A lone phenylalanine lay among the aliphatic side chains and arginines of the site on the target, a PFL_4695 family integrating conjugative element protein from Pseudomonas borbori. The binder was a nanobody, numbered here sequentially like the target. All structures and changes in binding were computed, not measured.

Target sequence: MLPVSSALLSPGNIAPRALNMPGLRPFFLLGGDPRSLSWLRENAARLRAMGAVGLAVEVADSEALSRIRATAPDLVIVPVNGDDIAARLRISHYPVLVTATRLDQ

Starting nanobody: QVQLQESGGGLVQAGGSLRLSCVASGRTSSSALMVWFRQAPGKERKFVAAIYDEGTQLAESVKGRFTISRDNAKNTVHLQMNSLKPEDTAVYYCHSRNLLDGNEYWGKGTQVTVSS

At the start, the binder's CDR2 lay against target L55, R69 and the stretch from I77 to V80. CDR3 met the phenylalanine, target F27, along with target R25 and R88. Binder L33 in CDR1 touched target V53, and framework F47 touched target V76. Each candidate was made from the best design so far, called the parent, and every edit was to the binder.

The first candidate combined G55S and Q57E in CDR2. The glycine had grazed target V78 and P79, while the glutamine had rested on target R69 and hydrogen-bonded to the backbone of target I77. Against the parent, this variant was predicted to bind far more weakly. No reliable pose emerged. Glutamate cannot donate a hydrogen bond as glutamine does, which may have mattered, but neither edit was tested alone.

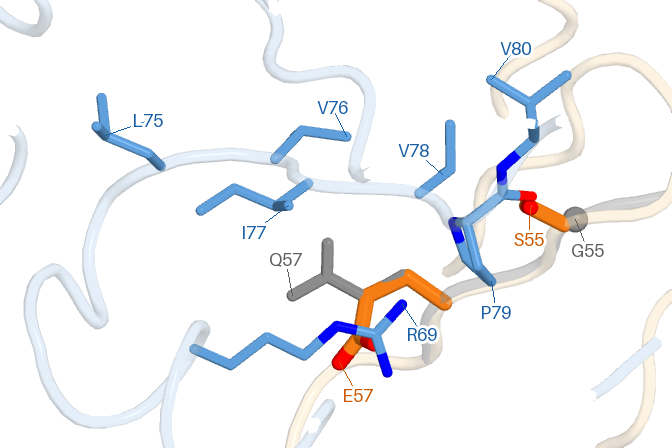
Q57E and G55S on the parent's pose near target R69, I77 and P79, with old side chains gray, new ones orange and target residues blue. Here and below, any dashes link polar atoms that lie close in one sampled model; only those that persist from model to model count as bonds in the text.

Next came L99I and E104Q in CDR3. The leucine had touched target F27 and L55, and the glutamate had formed a salt bridge with target R25. The computed verdict was beneficial, and this candidate became the parent. Binder I99 kept both contacts and added target V53, while Q104 still lay against target R25. The pose shifted: binder Y52 left target L55 and V80 for P79 and a hydrogen bond to R69, and binder E44 paired with target R48. Isoleucine may have fitted the nonpolar strands better, though the credit could not be divided.

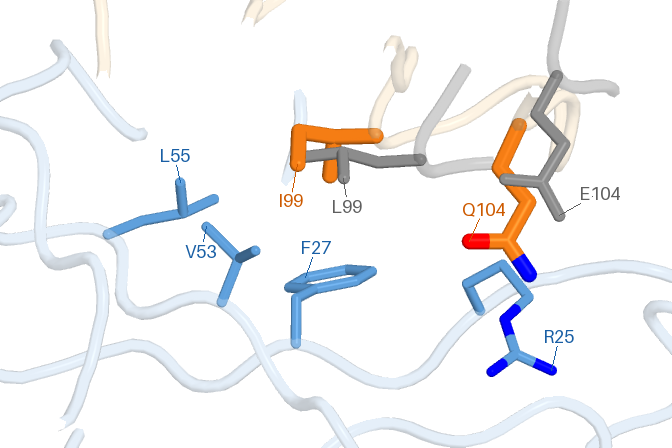
L99I and E104Q beside target R25, F27, V53 and L55.

D53R reversed the charge of a CDR2 residue that now had no steady partner. The prediction marked it as probably a worse binder. The arginine reached target V80 and formed a salt bridge with target D84, but the pose moved again, undoing the new contacts of binder Y52 and E44. Those losses perhaps outweighed the gain.

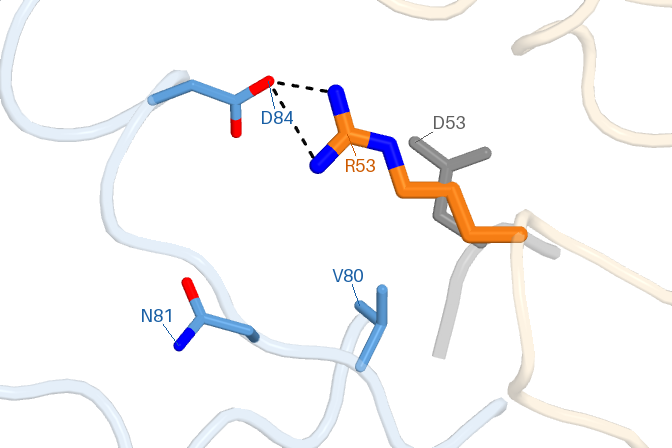
D53R near target V80, N81 and D84, with the parent laid onto the new pose.

D53R was then joined by Y52F and D101S. The tyrosine had hydrogen-bonded to target R69 and touched target V78 and P79; neither aspartate had held a steady contact. Compared with the parent, the variant was predicted to bind more tightly, and all three edits were carried forward. Binder F52 settled among target L55, V78, V80 and I85, R53 again met target V80 and D84, and S101 brushed the target loop from P22 to L24. Binder I99 lost target V53. Since D53R alone had been unfavorable, context mattered: plausibly, a ring without a hydroxyl suited the hydrophobic patch while the arginine paired beside it.

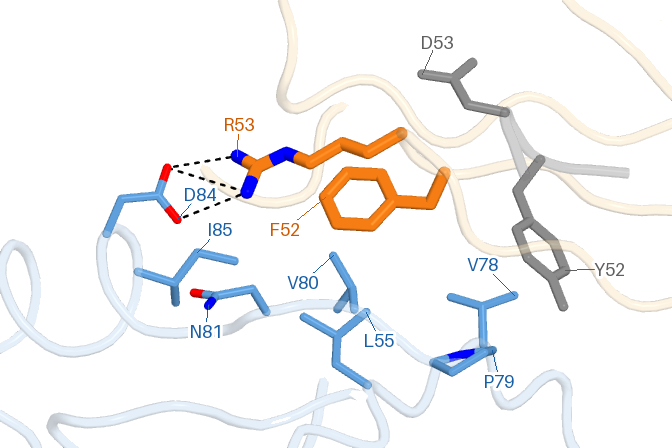
Y52F and D53R with target L55, V78, V80, D84 and I85.

I99S put a small polar residue where isoleucine had rested on target F27. It was judged strongly detrimental to predicted binding. The binder could not be placed with confidence, suggesting that hydrophobic bulk here helped to anchor CDR3.

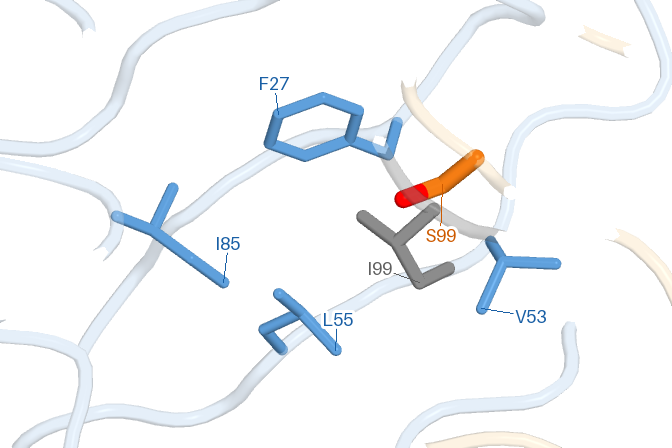
I99S on the parent's pose near target F27, V53 and L55.

G55A and Q104D changed the glycine that skimmed target V78 and P79 and the glutamine against target R25. The prediction read as probably a neutral change, so the parent stayed. The alanine touched target M1 and P79, and the aspartate formed a salt bridge with target R25, but binder R53 lost its bridge to target D84. Gains and losses may have cancelled.

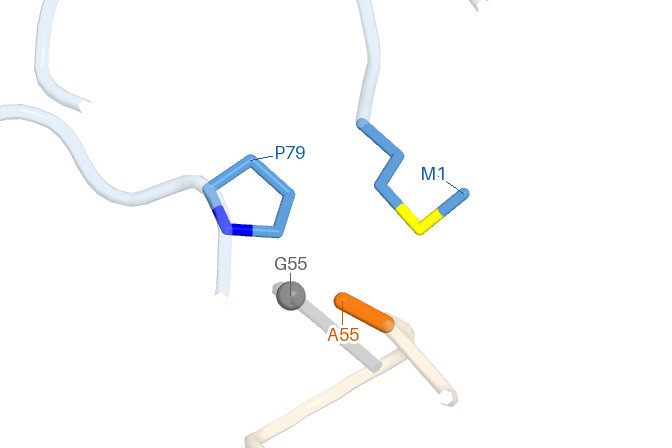
G55A beside target M1 and P79.

F52S removed the ring that lay among target L55, V78, V80 and I85. Relative to the parent, much weaker binding was predicted. Serine hydrogen-bonded to the backbone of target P79, but the ring's contacts vanished, as did the salt bridge from binder R53. A hydrogen bond was apparently poor compensation for uncovering a hydrophobic patch.

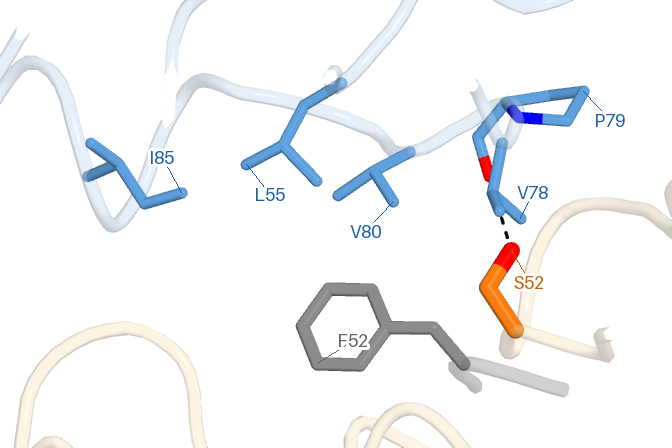
F52S with target L55, V78, P79, V80 and I85.

R53H replaced the arginine that touched target V80 and paired with target D84. The modelled effect was detrimental. Histidine kept the valine contact but not the salt bridge, probably because it is shorter and mostly uncharged.

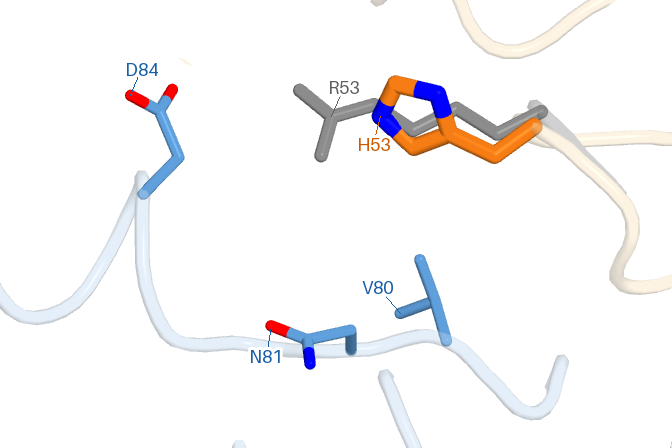
R53H near target V80, N81 and D84.

A50L, R53E and G55L came together in CDR2. The alanine had lightly touched target V76, the arginine had engaged target V80 and D84, and the glycine had grazed target V78 and P79. The calculation pointed to a much worse binder, with no dependable pose. Glutamate could have repelled target D84, and either leucine could have crowded the interface, but these causes could not be separated.

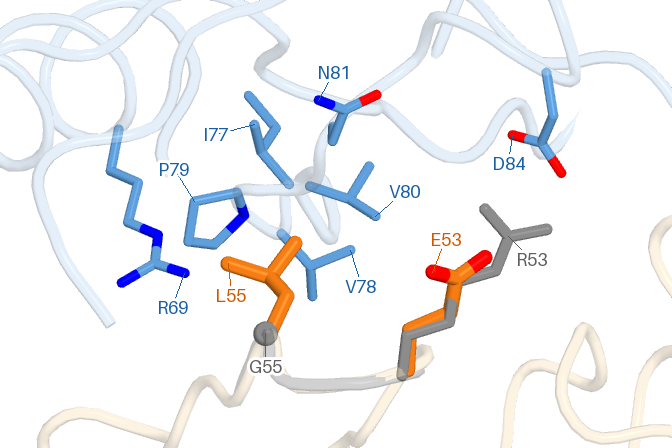
R53E and G55L on the parent's pose near target V78, P79, V80 and D84.

L100I moved the branch point of a CDR3 side chain lying against target I85 and R88. Variant and parent were predicted to bind about equally, and the parent was retained. Isoleucine kept the same partners, so this spot seemed to accept either shape.

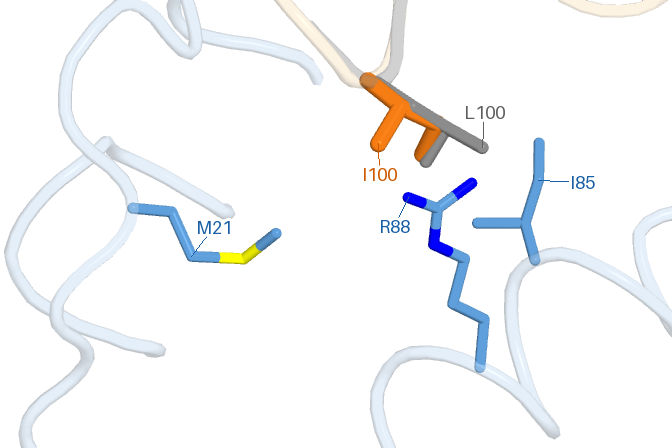
L100I with target M21, I85 and R88.

L33Y and F52L enlarged the residue on target V53 and shrank the one among target L55, V78, V80 and I85. The computed verdict was strongly detrimental. No trustworthy pose was found. Tyrosine may have been too bulky, or leucine too small to cover the ring's patch.

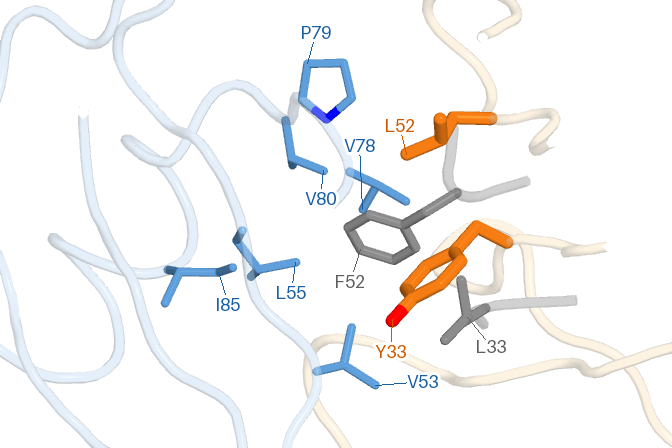
F52L and L33Y near target V53, L55, V78, V80 and I85.

Another candidate carried R53M, E54F and L100Y. In the parent, these positions had respectively engaged target V80 and D84, brushed target M1, and leaned on target I85 and R88. It was predicted to be a far poorer binder and had no well-defined pose. Methionine could not form the salt bridge, and the new rings may have been hard to accommodate.

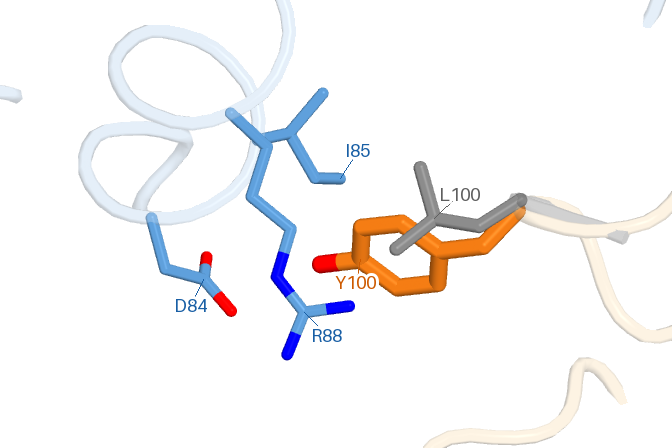
L100Y on the parent's pose beside target D84, I85 and R88.

I99P again changed the residue on target F27. Set against the parent, the variant was expected to bind much more weakly. Proline only grazed target L55, the pose shifted, and in CDR2 binder F52 lost target L55 while R53 lost its salt bridge. As with serine, removing the larger hydrophobic side chain seemed to unsettle the interface, and proline may also have constrained the loop.

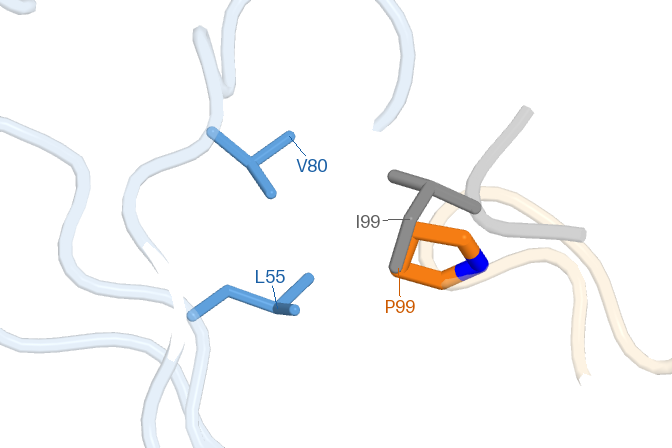
I99P near target L55 and V80, with the parent laid onto the new pose.

L33R, E54P and L100V altered the leucine on target V53, the glutamate brushing target M1, and the leucine on target I85 and R88. Their modelled effect was severely detrimental. No pose was secure enough to explain it, though placing a charge against the target's valine was one plausible cost.

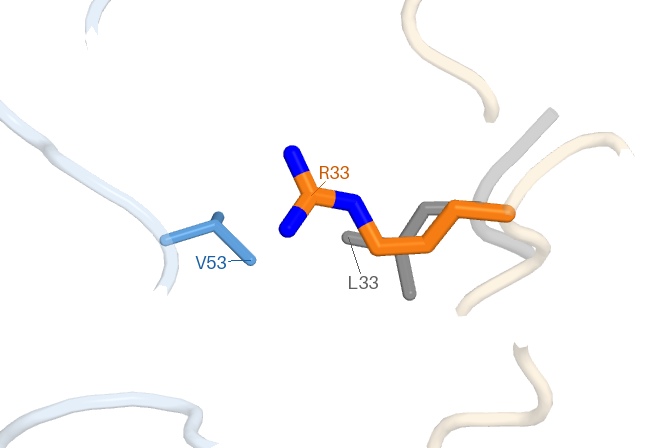
L33R on the parent's pose beside target V53.

S31L enlarged a CDR1 serine that had made no lasting contact. The prediction marked it as probably a better binder, and it became the parent. The leucine reached target I85, while binder L100 exchanged that residue for target F27. The gain likely came from extending the hydrophobic interface through a previously idle position.

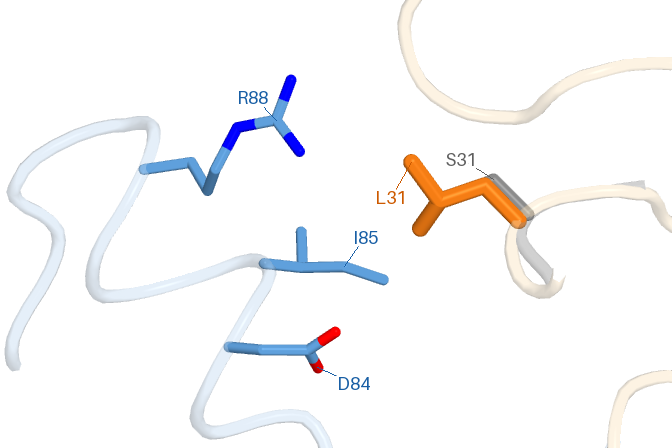
S31L with target D84, I85 and R88.

R53S, E54D and G55L changed consecutive CDR2 residues. The arginine had held target V80 and D84, the glutamate had shared a backbone hydrogen bond with target M1, and the glycine had skimmed target V78 and P79. Predicted binding was far weaker than the parent's. The new leucine touched target P79, but serine and aspartate found no steady partners, and binder L31 and F52 both lost target I85. The missing salt bridge, the added bulk, or both may have loosened the neighboring packing.

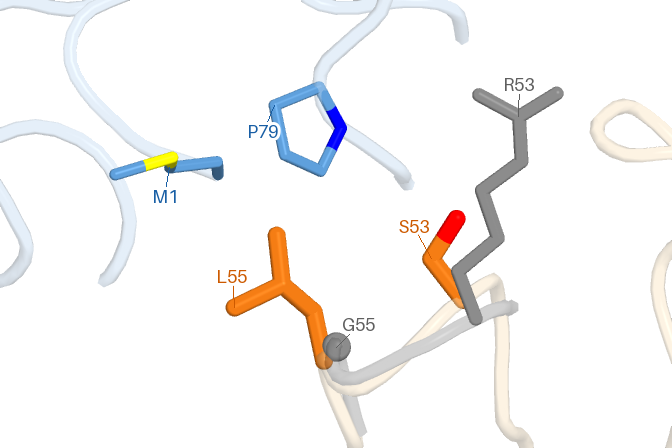
G55L and R53S near target M1 and P79, with the parent laid onto the new pose.

R53G and Q104E removed the side chain on target V80 and D84 and restored the original acid beside target R25. The computed verdict was detrimental. Glutamate regained its salt bridge with target R25, but glycine held no steady contact, and binder L31 slid from target I85 to R88. The recovered ion pair apparently did not make up for the arginine.

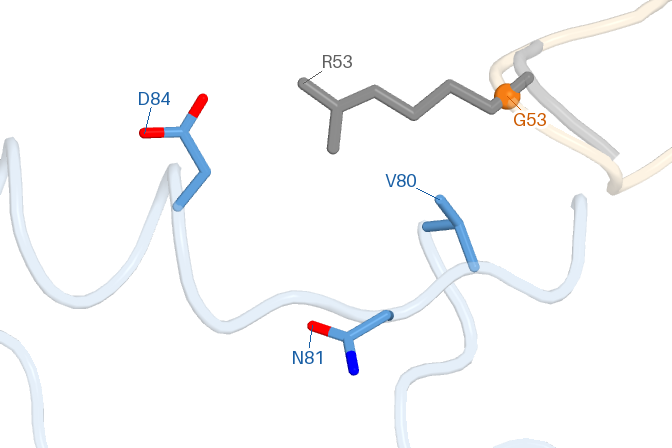
R53G near target V80, N81 and D84.

The best design overall was therefore the S31L candidate, which also carried Y52F, D53R, L99I, D101S and E104Q. It had a confidently modelled interface and was predicted to bind far better than the starting nanobody.

Final sequence: QVQLQESGGGLVQAGGSLRLSCVASGRTSSLALMVWFRQAPGKERKFVAAIFREGTQLAESVKGRFTISRDNAKNTVHLQMNSLKPEDTAVYYCHSRNILSGNQYWGKGTQVTVSS

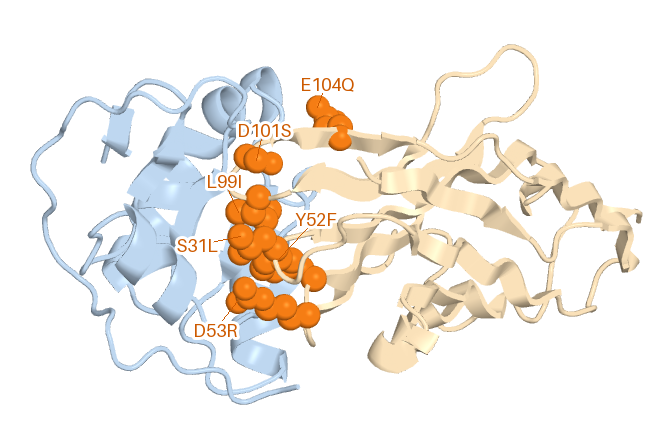
The final complex, with the target pale blue, the binder pale orange and side chains that differ from the start as orange spheres.

Against this target, the predictions favored hydrophobic contact from all three binder loops: phenylalanine at 52 for target L55, V78, V80 and I85, isoleucine at 99 for target F27, and leucines at 31 and 33 for target I85 and V53. Either leucine or isoleucine served at binder position 100, beside target R88. Arginine at binder position 53, paired with target D84, was favored once F52 and S101 were present. Binder Q57 and R97 supplied hydrogen bonds to the target's backbone, although their worth was never isolated. Glutamine sufficed at binder position 104, where no candidate that restored a salt bridge to target R25 came out ahead.

The predictions most clearly disfavored serine at binder position 52, serine or proline at 99, and, less severely, histidine at 53. Leucine at 50 or 55, glutamate at 57, and tyrosine or arginine at 33 also looked best avoided in the binder, with the caution that each was tried only alongside other edits.